# Nanobody variants against a Kutzneria subtilisin inhibitor

Target, a subtilisin inhibitor from Kutzneria (possibly one domain of it): MVGRPAGAVQLAVGQSFTEYVQLTAVTGTGDREQKRARSLWCDPVGGDHPHGEAACRDIAFANGDFARLPGDSRKGVCGAGSELYDPVTVSATGVWERVTVDYQQTFENQCKLRVRTGLVFDL

Starting nanobody, numbered sequentially along the chain: QVQLVESGGGLVQAGDSLRLSCAASGRSTSPPVMGWFRQAPGKERERVASIFWDGGGTDYADSVKGRFTISRDNAKRTLYLQMNTLKPEDTAVYYCAAGDLLGNTYWGQGTQVTVSS

Structure prediction before any mutation:
């Protein structure tokens, strides 16, 4: 039917659900566990992520591969003063350009998280 | 795999309110993201409002912020769009949509909303 490509521009042109993720960060243990969660839509940017524009740019740079986020290398702050073990586990679940995103990683502390993930998990 | 049926459209005057409903049925019981899109004559389909599966994350197009509210009743498997302070520019066919975690988007048939001056 509309696969005939005269129709290729009709409803196929326009916004749909192609780039969205739920992001979480969990710190603490037991009854001191704390979780933050944000929703992020890209193309167009939306949701309640505090750094949505920057996060979407970085995810796009990594082509949706959260293990390859560019991070923030200007932060040389993960020295001796910031080596406290205060782990944070982050996750991303959703879709990027019709491919499932299912990412989880634990970092030793917030500084290591920032260096590796930039603003994407600054929730 | 999910079927979506919109209702509640109609002809109203500028300044009026209208509530759209979208009933979801089928084998899937809880799509992770749902939303409302609209398409006016001669324009591309645009996102109006979106809601994430637990009702925690919502998003709105700038043109409707403060006037429209998206909500979801999981027990009734129904998505709502409350549209207040309607303007002629809101005239469009409104579509309910659901996105799964496999990247598929499911669309309803659409319901016409016409706002006269």
């Amino acid at each position: 039917m509309v696969g005939r490509p005269a129709g290729a521009v009709q409803l196929a042109v326009g916004q749909s659900f192609t780039e969205y993720v739920q992001l979480t960060a969990v710190t603490g243990t037991g009854d001191r566990e704390q979780k933050r969660a944000r929703s992020l839509w890209c193309d167009p940017v939306g949701g309640d992520h505090p750094h949505g524009e920057a996060a979407c740019r970085d995810i796009a740079f990594a082509n949706g591969d959260f293990a390859r986020l560019p991070g923030d290398s200007r932060k040389g702050v993960c020295g001796a003063g910031s080596e406290l073990y205060d782990p944070v586990t982050v996750s991303a679940t959703g879709v990027w350009e019709r491919v499932t995103v299912d990412y989880q990683q634990t970092f030793e502390n917030q500084c290591k998280l920032r260096v590796r993930t930039g603003l994407v998990f600054d929730l | 795999q999910v079927q979506l049926v919109e209702s509640g459209g109609g002809l109203v005057q500028a300044g009026d309110s209208l509530r759209l409903s979208c009933a979801a049925s089928g084998r899937s019981t809880s799509p992770p993201v749902m939303g409302w899109f609209r398409q006016a004559p001669g324009k591309e389909r645009e996102r109006v409002a979106s809601i994430f599966w637990d009702g925690g994350g919502t998003d709105y197009a700038d043109s409707v912020k403060g006037r429209f509210t998206i909500s979801r009743d999981n027990a009734k498997r129904t998505l709502y769009l409350q549209m207040n302070t309607l303007k002629p520019e809101d005239t469009a066919v409104y579509y309910c949509a659901a996105g799964d975690l496999l990247g598929n988007t499911y669309w309803g048939q659409g319901t016409q909303v016409t706002v006269s001056s």

The structures and binding effects described here may be plausible, but all are computed, not measured.

## Around target F17 and W41

Q: How does F52Y, in the binder's CDR2, compare with the starting design?

A: It ranks worse. F52 packs against target Y20, V21, Q22, S39 and W41, whereas the tyrosine variant has no reliable modelled pose. The added hydroxyl may lack room or a polar partner. The starting sequence remains the working design.

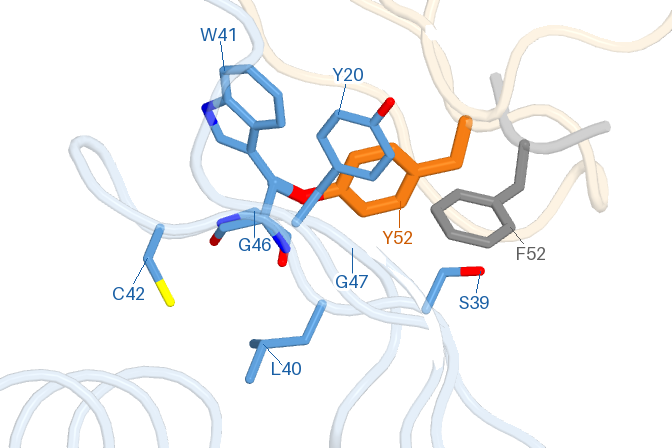
F52Y near target Y20, S39 and W41, with the old side chain gray, the new one orange and target residues blue. Dashes in these pictures mark polar contacts in a single prediction; only those that persist from model to model count as bonds in the text.

Q: What does V33G do in CDR1?

A: It brings a large predicted loss. V33 sits against the rings of target F17, Y20 and W41. The glycine variant cannot be placed confidently, probably because it leaves this hydrophobic spot unfilled.

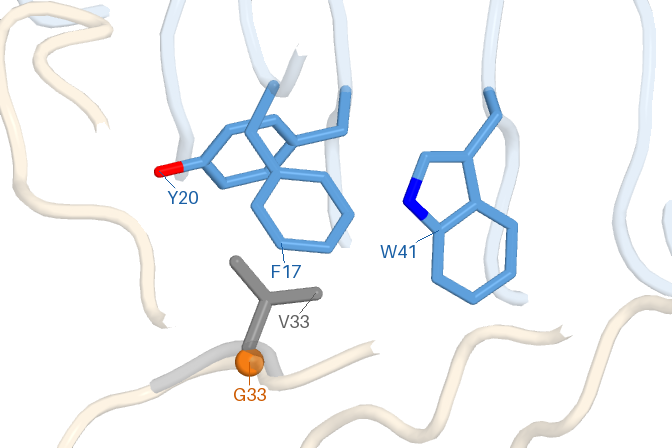
V33G laid onto the earlier pose, with target F17, Y20 and W41.

Q: How does A97R fare at the base of CDR3?

A: The variant ranks far worse. Alanine's methyl group rests on target F17, and with arginine the docking becomes uncertain. A long, charged side chain is likely too much for the space.

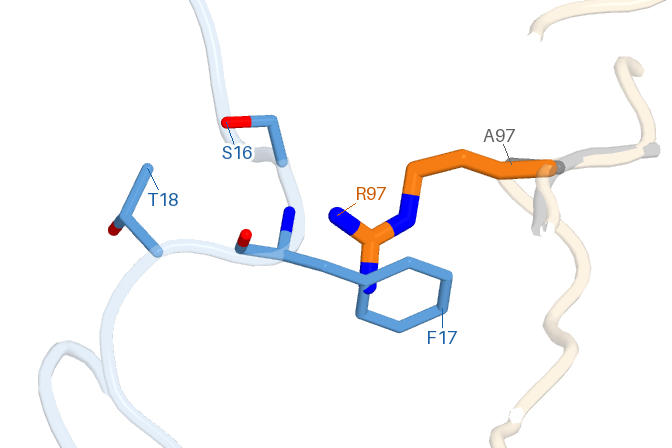
A97R laid onto the earlier pose, with target S16, F17 and T18.

Q: What is the effect of F52S?

A: It is predicted to be strongly deleterious, and no dependable pose emerges. Serine presumably cannot cover the surface that phenylalanine spans between target Y20 and W41. Tyrosine, which keeps the ring, costs less.

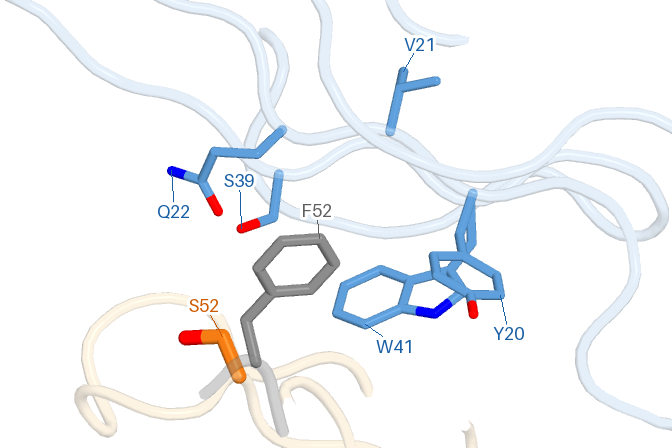
F52S laid onto the earlier pose, with target Y20, Q22, S39 and W41.

Q: What follows from V33E?

A: A large predicted loss follows, with the binder's placement unresolved. Glutamate would put a charge among target F17, Y20 and W41. Together with V33G, this suggests a need for compact nonpolar bulk here.

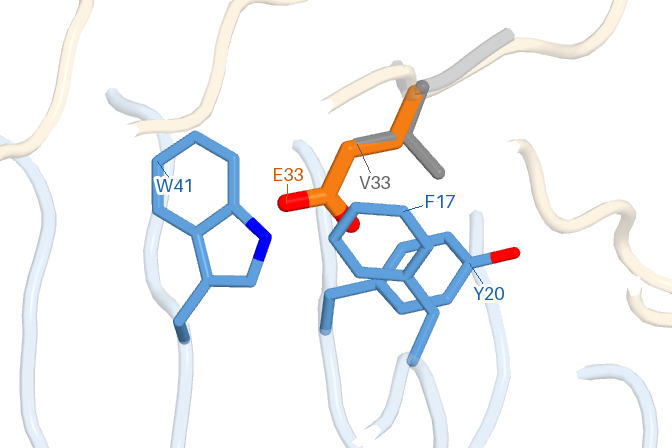
V33E laid onto the earlier pose, with target F17, Y20 and W41.

## The CDR3 and CDR2 loops

Q: How does G103Y, in CDR3, rank?

A: It ranks far worse. G103 only grazes target V95 and R98, yet tyrosine leaves the complex without a trustworthy model. Glycine may matter for the loop's shape, since it allows backbone angles that other residues resist.

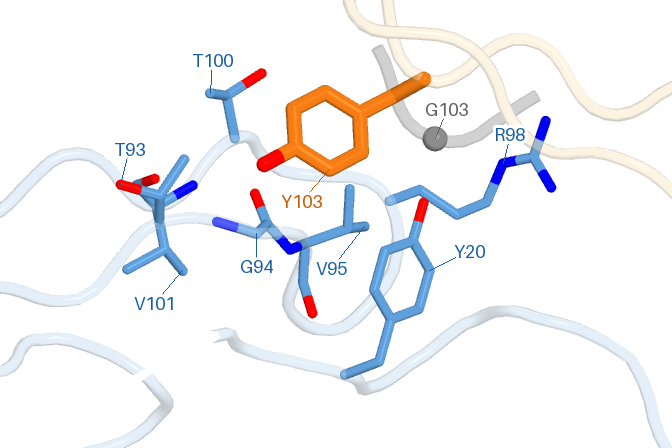
G103Y laid onto the earlier pose, with target Y20, V95, R98 and T100.

Q: What happens with D59F in CDR2?

A: The change is predicted to be neutral and is not kept. D59 packs on target W41, G46 and G47 and hydrogen-bonds to the G47 backbone. Phenylalanine lies against W41 and P44 instead, so nonpolar contact may offset the lost bond. Meanwhile, binder T105 gains contact with target S16, and binder W53 leaves target Q22.

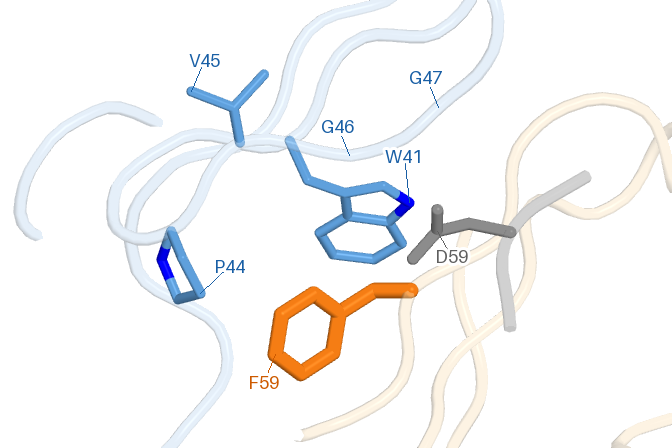
D59F with target W41, P44, G46 and G47.

Q: How does the design respond to D100W in CDR3?

A: It suffers a large predicted loss. D100 hydrogen-bonds through its backbone to target Y20. Tryptophan has the same backbone atoms but gives no convincing pose, so its bulk, or the missing acid group, may disturb the loop.

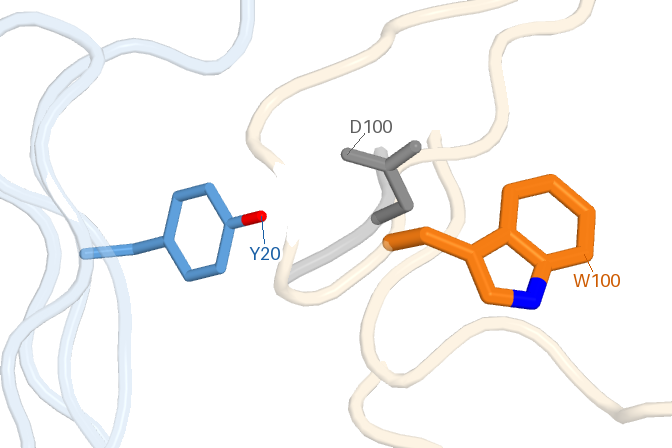
D100W laid onto the earlier pose, with target Y20.

Q: What about G103W?

A: This variant ranks far worse and cannot be docked reliably. Glycine's faint contact with target V95 and R98 seems too little to account for that, which points again to loop shape or crowding.

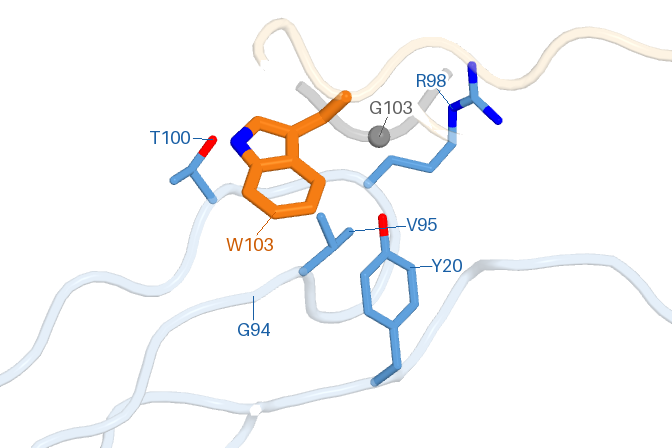
G103W laid onto the earlier pose, with target Y20, V95, R98 and T100.

Q: What does G56D do in CDR2?

A: It is predicted to be deleterious. G56 has no consistent contact with the target, and the aspartate variant's pose is uncertain, so contacts do not explain the loss.

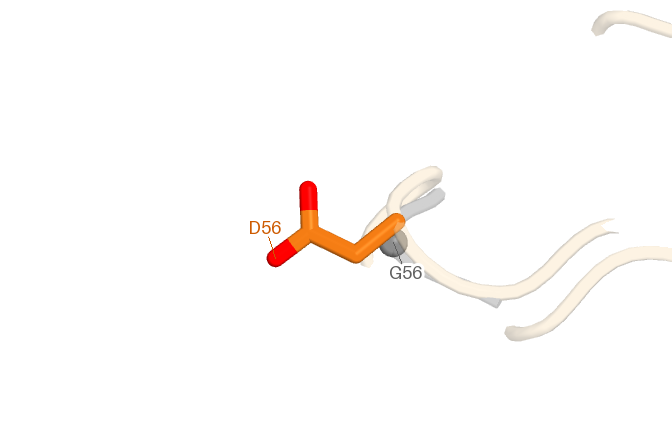
G56D laid onto the earlier pose, with no target residue close enough to draw.

Q: How does L102R fare in CDR3?

A: It yields a large predicted gain and enters the working design. Leucine brushes target R98 and T100, while arginine brushes E97 and R98. A positive charge near acidic E97 could help, although no salt bridge is evident.

Elsewhere, binder S50 gains a hydrogen bond to target W41, and binder T105 packs on target S16. Binder E44 and W53 lose contact with target V13 and Q22, respectively. Arginine's own light contacts do not fully explain so large a gain.

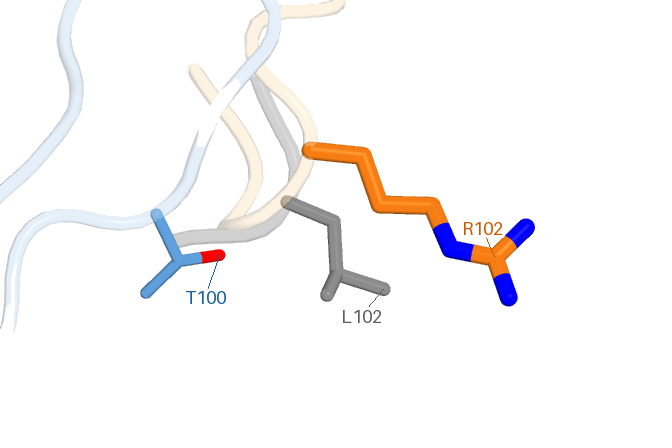
L102R with target T100.

## The target's S16–F17 loop and its surroundings

Q: How does A97T compare with the updated working design?

A: It ranks far worse. Alanine packs on target F17, and even the modest step up to threonine makes the pose unreliable. The site appears too tight for a branched, partly polar side chain.

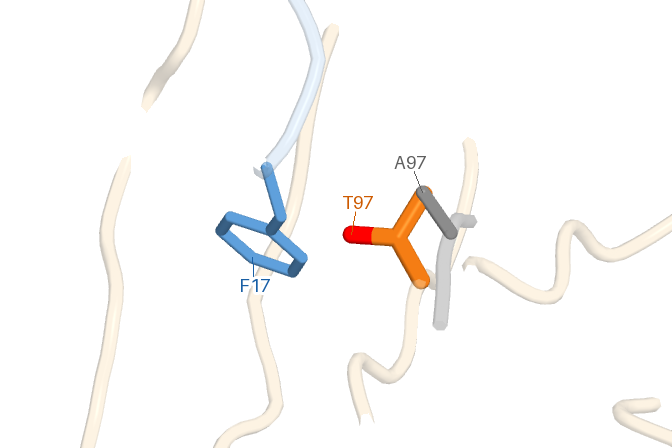
A97T with target F17.

Q: What is predicted for T105K in CDR3?

A: The prediction is a large loss. T105 packs on target S16 and hydrogen-bonds to the F17 backbone, while the lysine variant finds no clear placement. Lysine's distant amine is probably a poor substitute for a hydroxyl held close to the main chain.

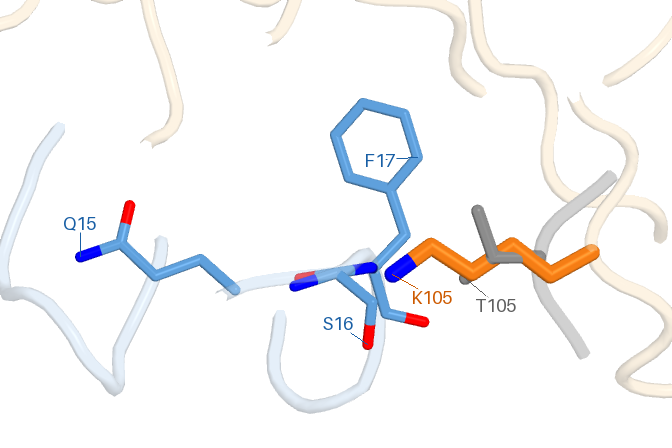
T105K laid onto the earlier pose, with target Q15, S16 and F17.

Q: Where does D59V rank?

A: It ranks about level with the working design, which keeps D59. Valine packs on target W41, P44 and G46 but gives up aspartate's bond to the G47 backbone.

Binder R47 trades its contacts with target W41 and P44 for a hydrogen bond to the D43 backbone. Binder F52 reaches target L40, the backbone of binder G57 bonds to target W41, and binder S50 leaves target F17. These shifts seem to cancel out.

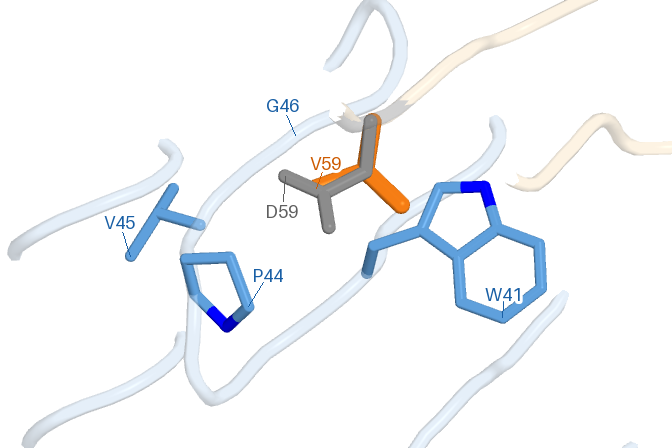
D59V with target W41, P44, V45 and G46, showing the old binder laid onto the new pose.

Q: What comes of T105L?

A: It is predicted to be strongly deleterious, with no credible pose. Leucine is larger than threonine and cannot make its side-chain bond to the target F17 backbone. As with lysine, a small hydroxyl-bearing residue seems hard to replace.

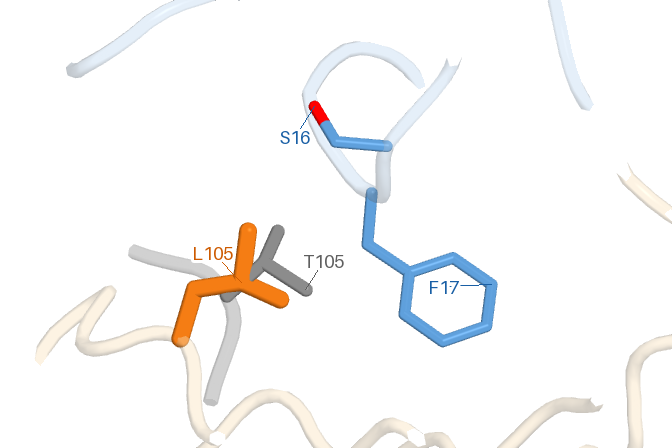
T105L laid onto the earlier pose, with target S16 and F17.

Q: How does G103H do?

A: The result is a large predicted loss. In the working design, G103 skims target F17, T18, V95 and E97. Histidine leaves the docking in doubt, suggesting that a smaller ring suits the loop no better.

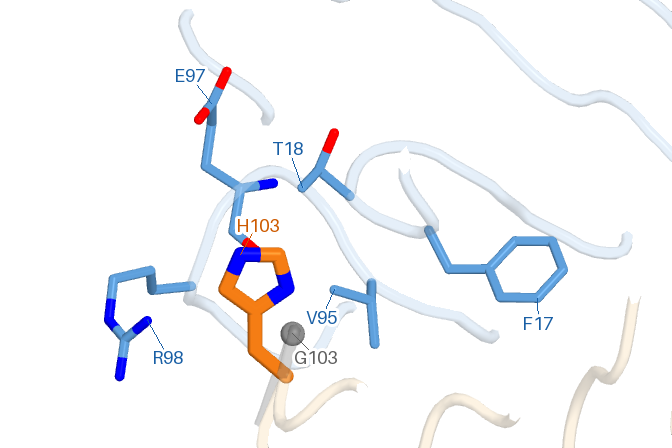
G103H laid onto the earlier pose, with target F17, T18, V95 and E97.

Q: And A97Q?

A: It ranks far worse, and no firm pose replaces alanine's fit against target F17. Arginine, threonine and glutamine are all larger and more polar than alanine, so either property could be responsible.

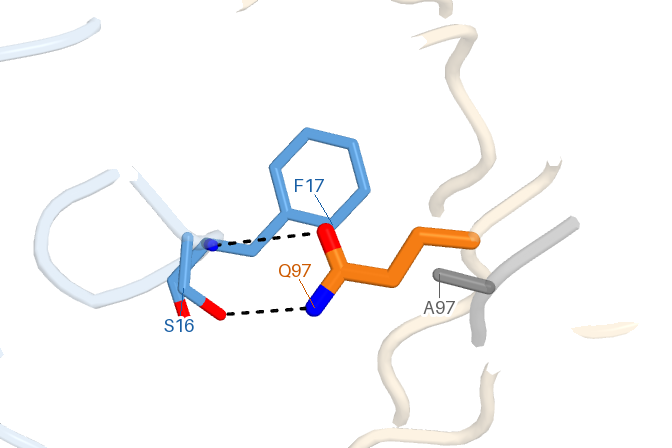
A97Q with target S16 and F17.

## The edges near target Q22 and R98

Q: What is the effect of G55T in CDR2?

A: It is predicted to be beneficial and joins L102R in the working design. G55 makes no lasting target contact, whereas threonine hydrogen-bonds to target Q22. That pairing of a hydroxyl with an amide plausibly outweighs two lost contacts: the backbone bond from binder G57 to target S39, and the packing of binder D59 on target G47.

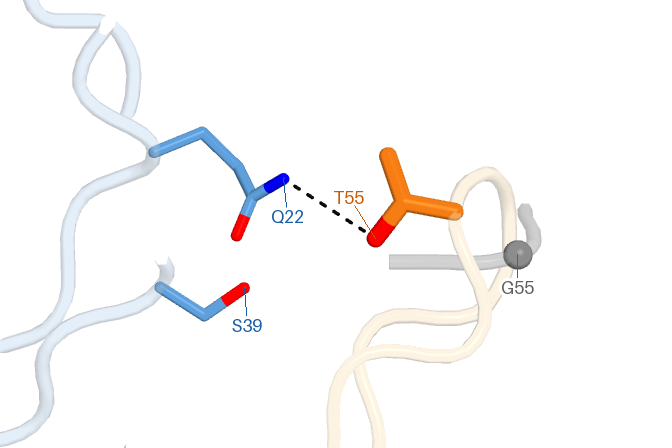
G55T with target Q22 and S39.

Q: How does G103R rank?

A: It ranks far worse and is not kept. Glycine lightly touches target F17, V95, E97 and R98. Arginine packs on V95, R98 and V99 and hydrogen-bonds to T100 and the R98 backbone, but binder T105 loses its packing on target S16. The extra contacts may come at the expense of CDR3's fit, consistent with the other replacements of this glycine.

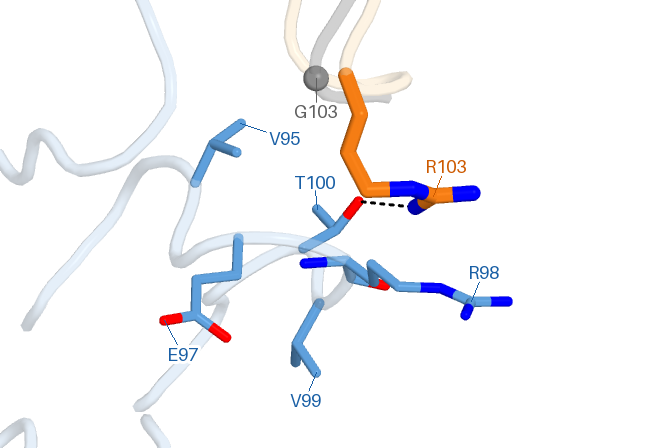
G103R with target V95, R98, V99 and T100.

## What this target wants

The best design carries L102R and G55T and ranks far better than the start, with a confidently predicted interface.

Final nanobody: QVQLVESGGGLVQAGDSLRLSCAASGRSTSPPVMGWFRQAPGKERERVASIFWDTGGTDYADSVKGRFTISRDNAKRTLYLQMNTLKPEDTAVYYCAAGDLRGNTYWGQGTQVTVSS

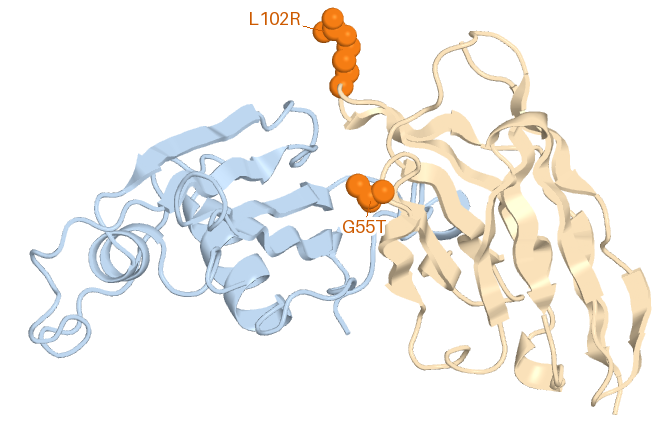
The final complex, with the target pale blue, the binder pale orange and the side chains that differ from the start as orange spheres.

The predictions favor close nonpolar packing on target F17, Y20 and W41: a compact hydrophobic side chain at binder V33, an unmodified phenyl ring at F52 and a small methyl group at A97. The binder's F37, R45, R47, S50 and W107 also contribute contacts, though none is varied here.

On the binder's polar side, the predictions favor T105 against the target's S16–F17 loop, T55 bonding to target Q22, and arginine at 102 near target E97 and R98. They also favor keeping D100, whose backbone meets target Y20. Binder position 59 is permissive, with aspartate, phenylalanine and valine ranking alike.

For the binder, the predictions argue against removing or charging the side chain at 33, using serine or tyrosine at 52, and putting larger polar residues at 97. They also disfavor tryptophan at 100, longer side chains at 105 and aspartate at 56. Glycine is preferred at 103 over every replacement tried, even one that makes more contact with the target.